# Side-chain replacements in a minibinder against a FabZ family dehydratase

The target was a 3-hydroxyacyl-ACP dehydratase FabZ family protein from Micromonosporaceae.

Target sequence: MLTTEAPEAPETRLPSPVRSTVQVGEPLAAAGGRVRTGTVMEISPTEPVFAGHYPDFPIFPGVCLIECARLSAEVTAPDGPGTLYLEAVESSRFGGPVRPGDRLSLVLTWTALETGWRTAVRIRSERGDVASIRLRLGREGRQ

Starting minibinder sequence: QYFYFYLDLKKDDSLLLLMIKAFLDGNFEAFFEVLVERLGMSEEEARLAFFPLNFNGFDFDFSRDFEREFERARERYRR

Predicted complex (target, then binder):
């Protein structure tokens, strides 16, 4: 039995460098028998990544969008034993830019796997489609 | 229509966070090192991943700058 989900010293994991918080969205109806969850993230103009990418032309990088998807998956994953970890990014497609202040809506469609979950994450903003990312999440601990 | 590589995080999802930290530090050598050393990509796979992970699908003329930085990182790594 692991301690609470609070991050603590035994796993010296880097804090997420994406500082914007995940807001859990309104409940979504299942689609095709699959659980769906939703989140909202407002990408703060103060996100640290913007200082280096790029001073006169800030663009939120694709690797940060993958992190947004991971953070959203972490807080909305269907319940189950053990701790979920990101095992793989199975695919990603980036369709549009994200700039400081943009509000992201993420919809996560979950598929149960033998030892974890797959989630297809669709990210949109006021500017349109942003990304489609498929994550495979593994589960640690005894099942 | 781009298909990303399969990113096997080797059961260590902190590797994603290290890639982002490299961006924060402007340290593309460190970013390249994660792709090749930690994720086990070939250099060609790392090259193909380097561009889209730096952009979120936005098609503008940073690609030449990123290719230059990728080549500098690769050269330093080979030392």
């Amino acid at each position: 039995m692991l301690t609470t989900e609070a991050p603590e010293a035994p796993e010296t994991r880097l804090p997420s460098p994406v500082r914007s918080t995940v807001q859990v969205g309104e409940p979504l109806a299942a689609a095709g028998g699959r659980v769906r969850t939703g989140t909202v993230m407002e990408i703060s103009p103060t996100e640290p990544v913007f200082a280096g990418h790029y001073p006169d032309f800030p663009i939120f990088p694709g690797v940060c969008l993958i992190e947004c998807a991971r953070l959203s998956a972490e807080v909305t994953a269907p319940d189950g034993p053990g701790t979920l970890y990101l095992e793989a990014v199975e695919s990603s497609r980036f369709g549009g830019p994200v700039r400081p202040g943009d509000r992201l809506s993420l919809v996560l469609t979950w598929t149960a796997l033998e030892t974890g979950w797959r989630t297809a994450v669709r990210i949109r903003s006021e500017r349109g489609d942003v990304a489609s990312i498929r994550l495979r999440l593994g589960r640690e601990g005894r099942q | 229509q781009y298909f990303y590589f399969y990113l096997d995080l080797k059961k260590d999802d902190s590797l994603l966070l290290l890639m982002i930290k490299a961006f924060l530090d402007g340290n593309f050598e460190a970013f390249f090192e994660v792709l090749v050393e930690r994720l086990g990509m070939s250099e060609e796979e790392a090259r193909l991943a380097f561009f889209p992970l730096n952009f979120n699908g936005f098609d503008f003329d940073f690609s030449r700058d990123f290719e230059r930085e990728f080549e500098r990182a690769r050269e330093r790594y080979r030392r």

All structures and binding outcomes described here came from computation, not from experiment.

(1) The double replacement L53I/F62L was predicted to be deleterious. In the starting design, Leu53 in the binder's third helix lay against target Val63 and formed backbone hydrogen bonds with target Gly62 and Val63. Binder Phe62, in a loop, met target Tyr54 and Phe57. The variant could not be placed reliably on the target, so its contacts were unknown. Isoleucine branches close to the backbone and may have disturbed the hydrogen bonds, or leucine may have been a poor substitute for a ring among aromatic neighbors. The starting design was kept.

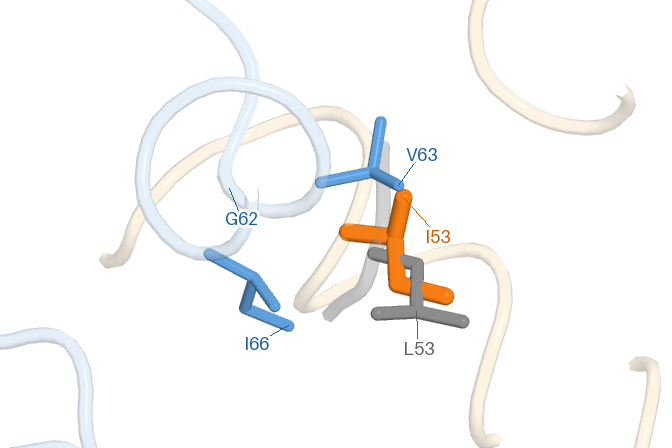
Binder replacement L53I, with the old side chain in gray, the new one in orange, and target Gly62, Val63 and Ile66 in blue. Dashes in these pictures mark polar contacts in a single prediction; the discussion ignores those that don't recur across predictions.

(2) L24F, in the binder's first helix, was also predicted to be deleterious. Leu24 had rested on a nonpolar patch formed by target Pro17, Pro48 and Val49, and with phenylalanine there no dependable binding arrangement emerged. Both side chains are hydrophobic, so size or shape was the likelier problem: the patch may have had too little room for a rigid ring. The replacement was dropped.

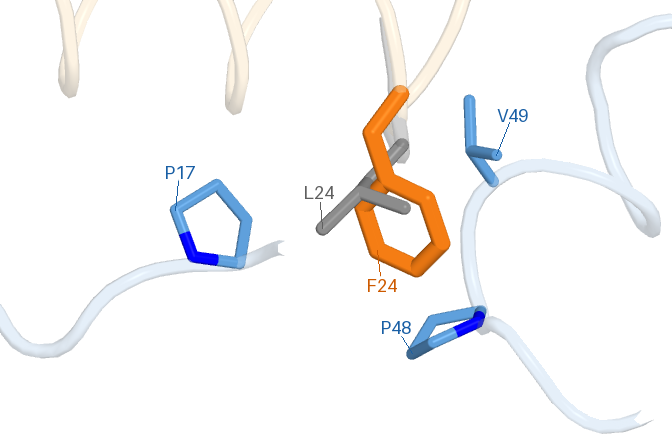
Binder replacement L24F beside target Pro17, Pro48 and Val49.

(3) For L9Y/L17F, the prediction was again deleterious. Binder Leu9, in the loop after the first strand, had contacted target Leu86 and made a backbone hydrogen bond to target Glu87. Binder Leu17, in the first helix, had covered target Leu14 and Pro17. The variant's position on the target was too uncertain to interpret. Either aromatic ring could have crowded a site that accommodated leucine, and neither was carried forward.

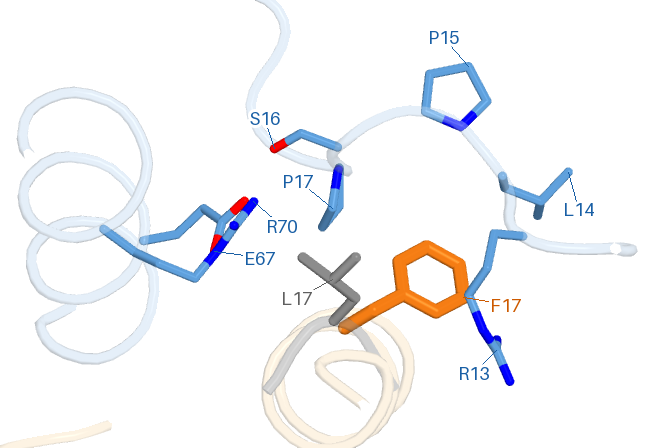
Binder replacement L17F with nearby target residues including Leu14, Pro17, Glu67 and Arg70.

(4) L17E/L18F changed adjacent residues of the binder's first helix and was predicted to be deleterious. Both leucines had touched target Leu14, with Leu17 also reaching target Pro17. No trustworthy complex was obtained for the variant. Placing a charged glutamate against nonpolar side chains usually carries a desolvation cost, although the bulkier Phe18 could also have contributed. The starting sequence remained the best design so far.

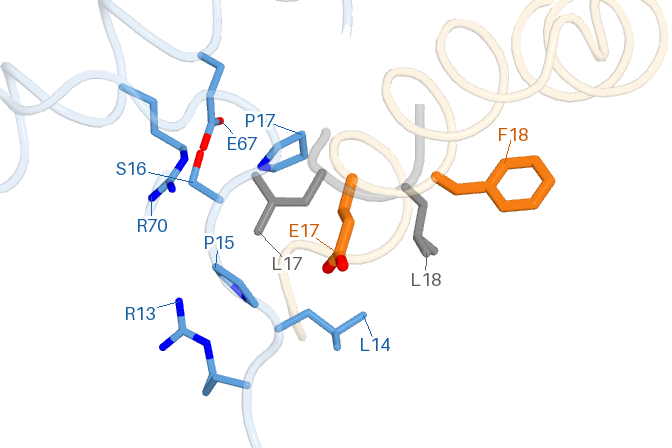
Binder replacements L17E/L18F near the target stretch from Arg13 to Pro17 and target Glu67 and Arg70.

(5) N56G, in the loop after the binder's third helix, was predicted to be beneficial. Asn56 had contacted target Leu65 and Pro97 and hydrogen-bonded to the backbone of target Gly96, whereas glycine only grazed target Gly62 and Phe94. New packing appeared elsewhere, however: binder Tyr4 on target Ser91, binder Phe28 on target Tyr54, and binder Phe55 on target Ile59. Glycine's small size and backbone freedom may have let the rest of the binder settle more favorably, outweighing the lost hydrogen bond. This variant became the best design so far.

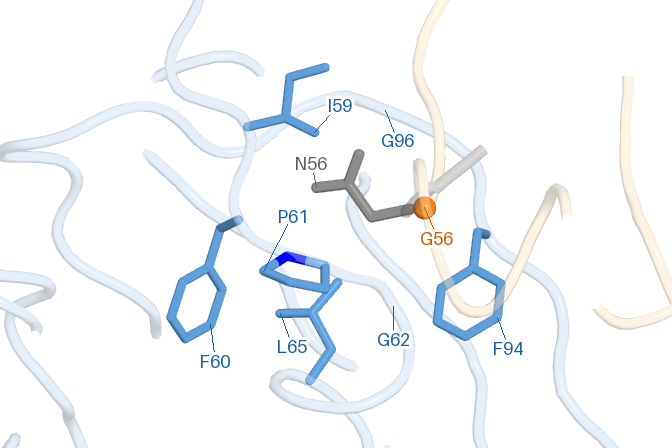
Binder replacement N56G among target residues including Gly62, Leu65, Phe94 and Gly96.

(6) Added to the Gly56 design, Y4D was predicted to be neutral. Near the binder's N-terminus, Tyr4 had leaned on target Ser91, and aspartate hydrogen-bonded to that serine instead. The neighboring binder Phe5 lost its contact with target Ile66. The polar gain seemed roughly to balance the lost packing, and the variant was not adopted.

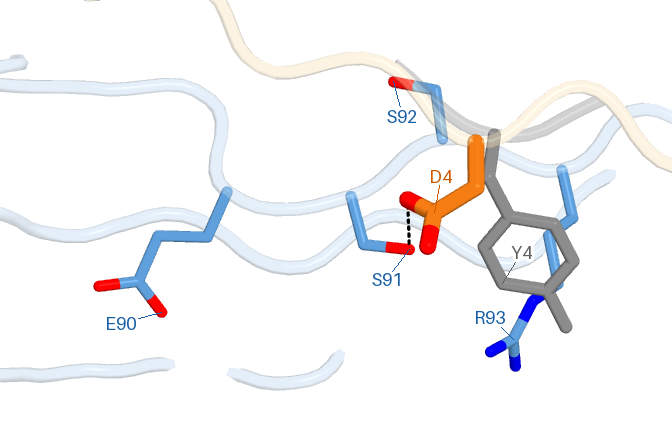
Binder replacement Y4D alongside target Glu90, Ser91, Ser92 and Arg93.

(7) P52A, in the binder's third helix, gave a deleterious prediction. Alanine still touched target Phe94, as proline had, but binder Tyr6, Phe55 and Phe58 lost their respective contacts with target Ala88, Ile59 and Phe57. Proline restricts the backbone, so its value may have lain partly in positioning other interface residues. Pro52 was retained.

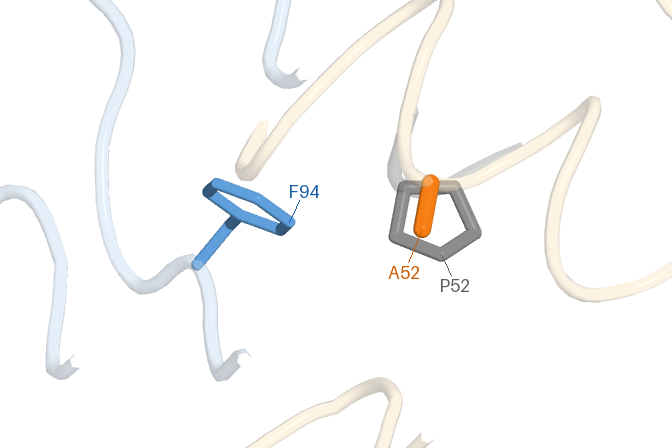
Binder replacement P52A next to target Phe94.

(8) At the same position, P52D was predicted to be deleterious as well. Where proline had sat against target Phe94, aspartate left the binder without a reliably modelled placement. It would have removed the backbone restraint, as alanine did, while also bringing a negative charge up to a nonpolar ring. The design carrying only N56G stayed in place.

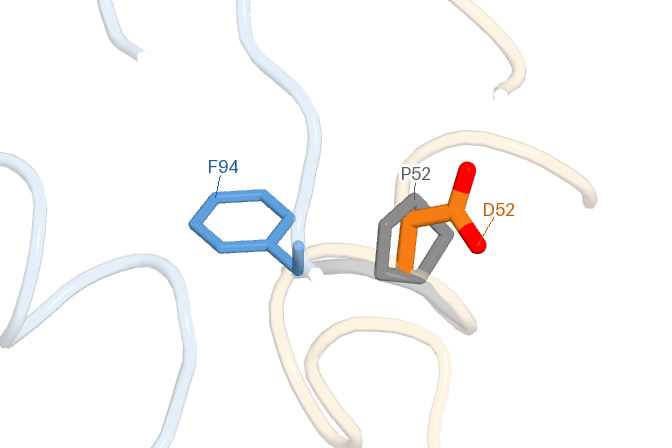
Binder replacement P52D next to target Phe94.

(9) The pair Y4D/F5V was predicted to be beneficial. Phe5, in the binder's first strand, had contacted target Ile66, Ser92 and Phe94. Valine gave up that packing but hydrogen-bonded through its backbone to target Ser92, including a backbone-to-backbone link. Binder Asp4 kept tyrosine's contact with target Ser91, added hydrogen bonds to Ser91 and the Ser92 backbone, and lay against target Arg93. Meanwhile, binder Tyr2 lost target Arg93, and binder Tyr6 lost both its contact with target Ala88 and its hydrogen bond to target Arg136. Because Y4D alone had been neutral on the same background, the gain required F5V, either by itself or in cooperation with Asp4. Valine favors an extended backbone and probably helped the binder and target strands pair more closely. Both replacements were carried forward.

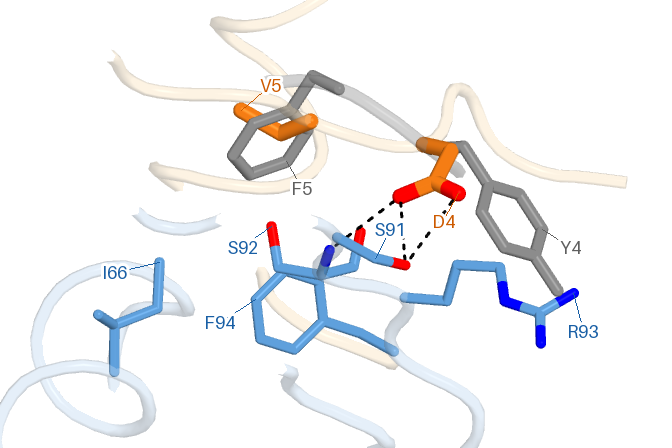
Binder replacements Y4D/F5V with target Ile66, Ser91, Ser92, Arg93 and Phe94.

(10) P52A, now made in the updated design, was once more predicted to be deleterious. Proline's packing against target Phe94 gave way to only marginal contact between alanine and target Gly62 and Phe94, and binder Phe28 came away from target Tyr54. The same outcome on two backgrounds strengthened the inference that proline's ring or rigidity mattered here, and the proline stayed.

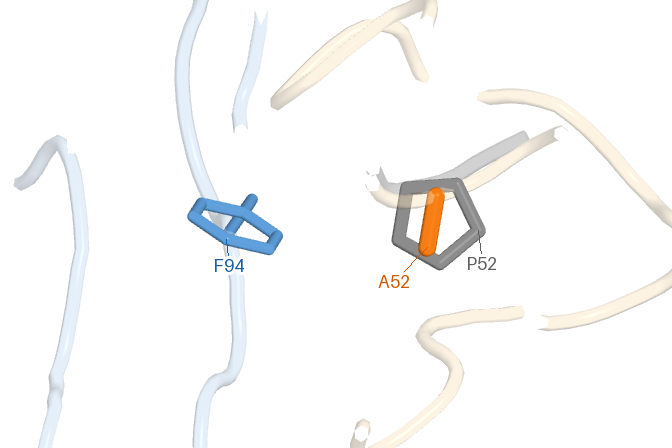
Binder replacement P52A in the updated design, shown with target Phe94.

(11) For N54V, in the binder's third helix, the predicted effect was beneficial. Asn54 had rested on target His53 and hydrogen-bonded to target His53 and Tyr54, while valine merely brushed target Ile59, Pro61 and Gly62. The gains came in the binder's first helix, where Leu16 reached target Val63, and Phe23 acquired a contact with target Val49 and a backbone hydrogen bond to target His53. In exchange, binder Phe23 left target Val63, and binder Phe28 and Phe55 left target Tyr54. Interface hydrogen bonds must repay the cost of removing water from polar groups, so those of asparagine may have been worth less than the rearranged packing. Val54 joined the best design so far.

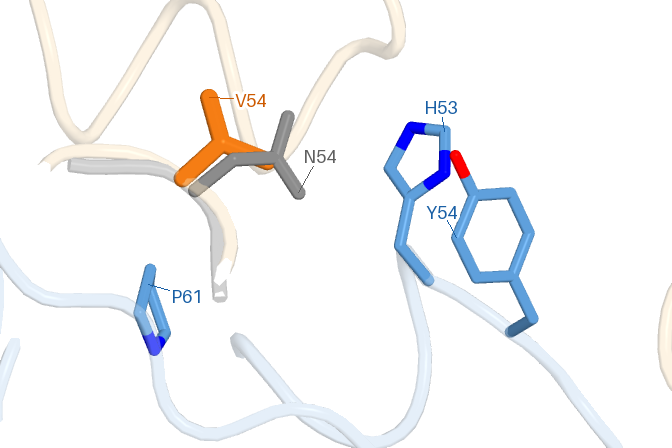
Binder replacement N54V near target His53, Tyr54 and Pro61.

(12) I20V/G56V was predicted to be strongly deleterious. Ile20, in the binder's first helix, had spanned target Pro17, Val63, Cys64 and Glu67, and the shorter valine reached only Pro17 and Val63. At binder position 56, valine pressed against target Phe94, which glycine had scarcely touched. Binder Leu16 lost target Val63, and binder Phe23 and Phe55 lost target Ile59. New contacts from binder Tyr6, Leu24 and Phe55 to target Val89, Pro17 and Tyr54, respectively, did not compensate. Underfilling at position 20 and crowding at position 56 were both plausible causes, but they could not be separated. The variant was discarded.

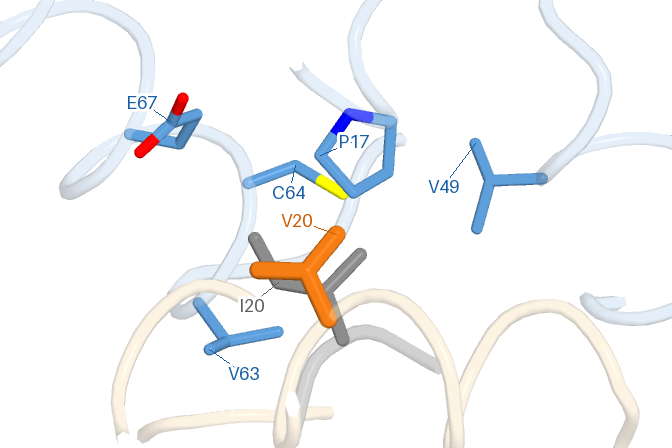
Binder replacement I20V facing target Pro17, Val49, Val63, Cys64 and Glu67.

(13) K10R, in the loop before the binder's first helix, came out as neutral in the prediction. Lysine had made only glancing contact with target Glu87. Arginine lay against that residue and formed a backbone hydrogen bond with it, but also brought its positive charge near target Arg136. Repulsion may have cancelled the added contact, and Lys10 was kept.

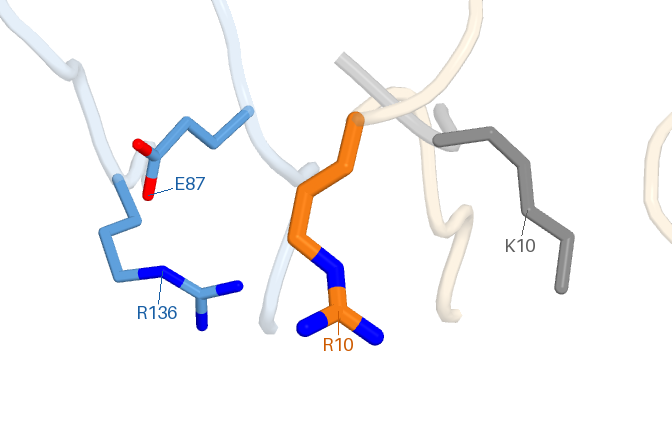
Binder replacement K10R with target Glu87 and Arg136.

(14) Together, Q1N/L24I were predicted to be beneficial. Neither glutamine nor asparagine at the binder's N-terminus made a persistent target contact, and binder Ile24 sat on target Pro48 and Val49 just as leucine had. The contacts therefore did not explain the gain. A subtly better fit for isoleucine was conceivable, but neither replacement was tested alone. Both entered the best design so far.

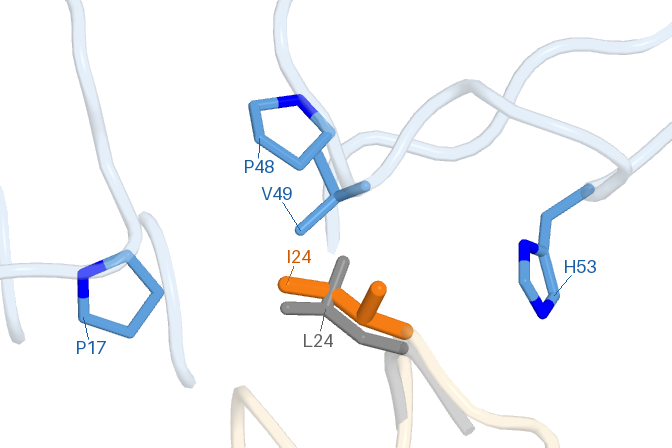
Binder replacement L24I beside target Pro17, Pro48, Val49 and His53.

(15) F23Y, in the binder's first helix, was predicted to be neutral. Phe23 had contacted target Val49, His53, Ile59 and Pro61, with a backbone hydrogen bond to His53. Tyrosine lost Ile59 and that hydrogen bond but preserved the other contacts. The shared aromatic ring appeared to do most of the work, with no net advantage from the hydroxyl, and phenylalanine stayed.

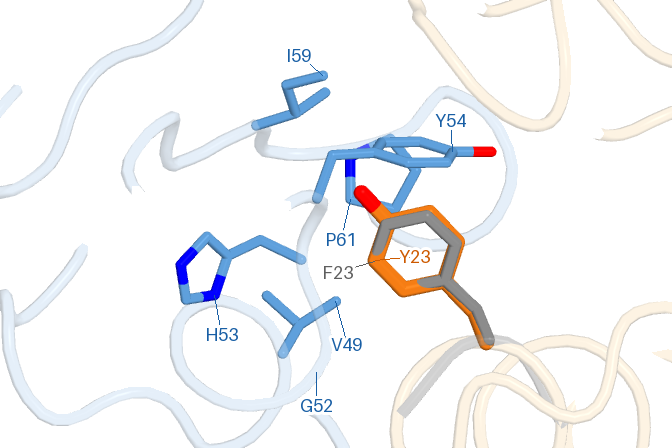
Binder replacement F23Y among target residues including Val49, His53, Ile59 and Pro61.

(16) With F66L, in the binder's fourth helix, the prediction was likewise neutral. Phe66 had touched target Tyr54 in the starting design, but by this stage it had no consistent target contact, and leucine made none either. That detachment probably explained the tolerance. Binder Tyr2 picked up contacts with target Phe94 and Gly95 without evident benefit, and the replacement was not kept.

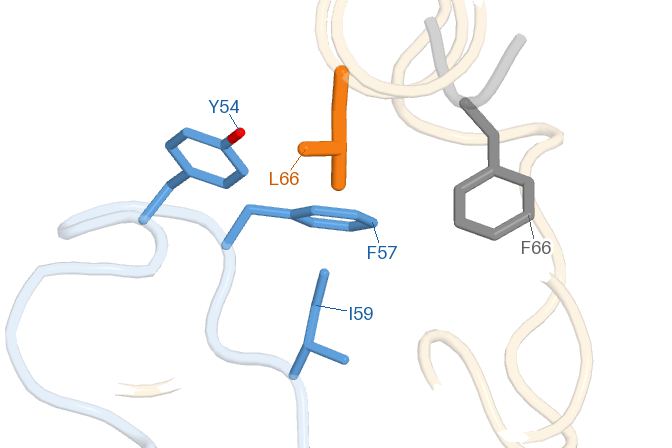
Binder replacement F66L, with the old binder superimposed on the new pose, near target Tyr54, Phe57 and Ile59.

(17) The combination L9A/F55Y was predicted to be strongly deleterious. Binder Ala9 preserved leucine's backbone hydrogen bond to target Glu87 but no longer reached target Leu86. In the binder's third helix, Tyr55 contacted target Ile59 as phenylalanine had. Elsewhere, binder Asp13 lost its hydrogen bond to the backbone of target Leu86, and binder Asp4 lost its packing on target Ser91 and its bond to the backbone of target Ser92. These losses suggested that Leu9 anchored the segment running along the target strand, although a cost from the tyrosine hydroxyl could not be excluded. Neither replacement was adopted.

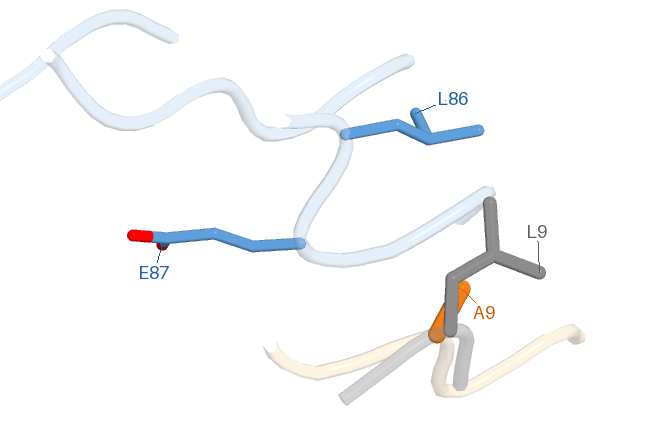
Binder replacement L9A beside target Leu86 and Glu87.

(18) F23Y/F66L was predicted to be neutral, as each replacement had been separately. Binder Tyr23 again kept target Val49, His53 and Pro61 while losing Ile59 and the hydrogen bond to His53, and binder position 66 had no lasting target contact with either side chain. Combining them revealed no cooperation, and the best design so far was unchanged.

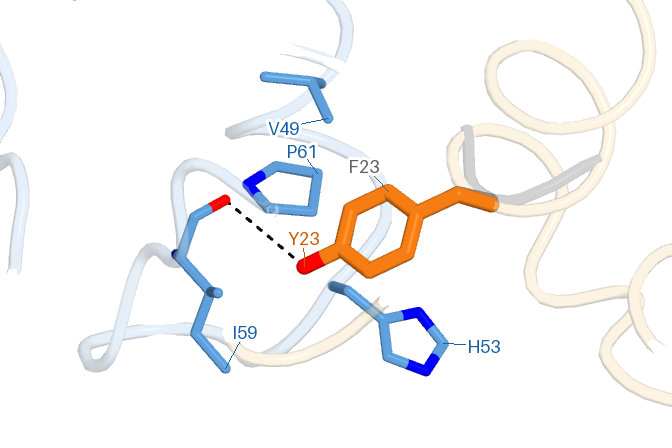
Binder replacement F23Y with target Val49, His53, Ile59 and Pro61.

The best design overall was variant 14, which carried Q1N/Y4D/F5V/L24I/N54V/N56G. Relative to the start, this set was predicted to be strongly beneficial, and the interface was modelled with confidence.

Final minibinder sequence: NYFDVYLDLKKDDSLLLLMIKAFIDGNFEAFFEVLVERLGMSEEEARLAFFPLVFGGFDFDFSRDFEREFERARERYRR

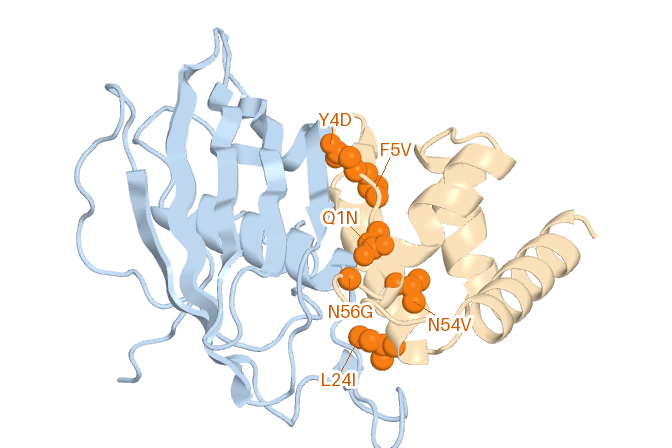
The whole final complex, with the target in pale blue, the binder in pale orange, and side chains that differ from the start as orange spheres.

Along the target strand from Tyr85 to Phe94, the predictions favored backbone pairing supported by well-matched side chains. Binder Val5, Leu7 and Leu9 hydrogen-bonded to target Ser92, Val89 and Glu87, respectively. A compact, strand-forming residue suited position 5 alongside Asp4, and leucine at position 9 was long enough to reach target Leu86. Acidic residues flanked this segment in the final model, where binder Asp4 and Asp13 formed salt bridges with target Arg93 and Arg13.

Over the largely nonpolar surface around target Pro17, Val49 and Val63, the favored design placed aliphatic side chains at binder positions 16, 17, 20 and 24, and an aromatic ring at 23, where tyrosine was also tolerated. Near target Gly62 and Phe94, the predictions favored proline at binder position 52, valine over asparagine at 54, and glycine at 56. Binder Leu53 supplied backbone hydrogen bonds there, while binder Phe55, Phe58 and Phe60 covered the patch formed by target Phe57, Ile59 and Pro97.

The predictions argued most directly against alanine or aspartate at binder position 52 and phenylalanine at 24. Paired replacements gave less specific warnings against shortening binder Leu9 or Ile20, putting a ring at 9, putting a ring or a negative charge at 17, moving the side-chain branch at 53, or adding bulk at 56. Overall, they favored side chains that let the whole interface fit together, even at the price of a local contact or hydrogen bond.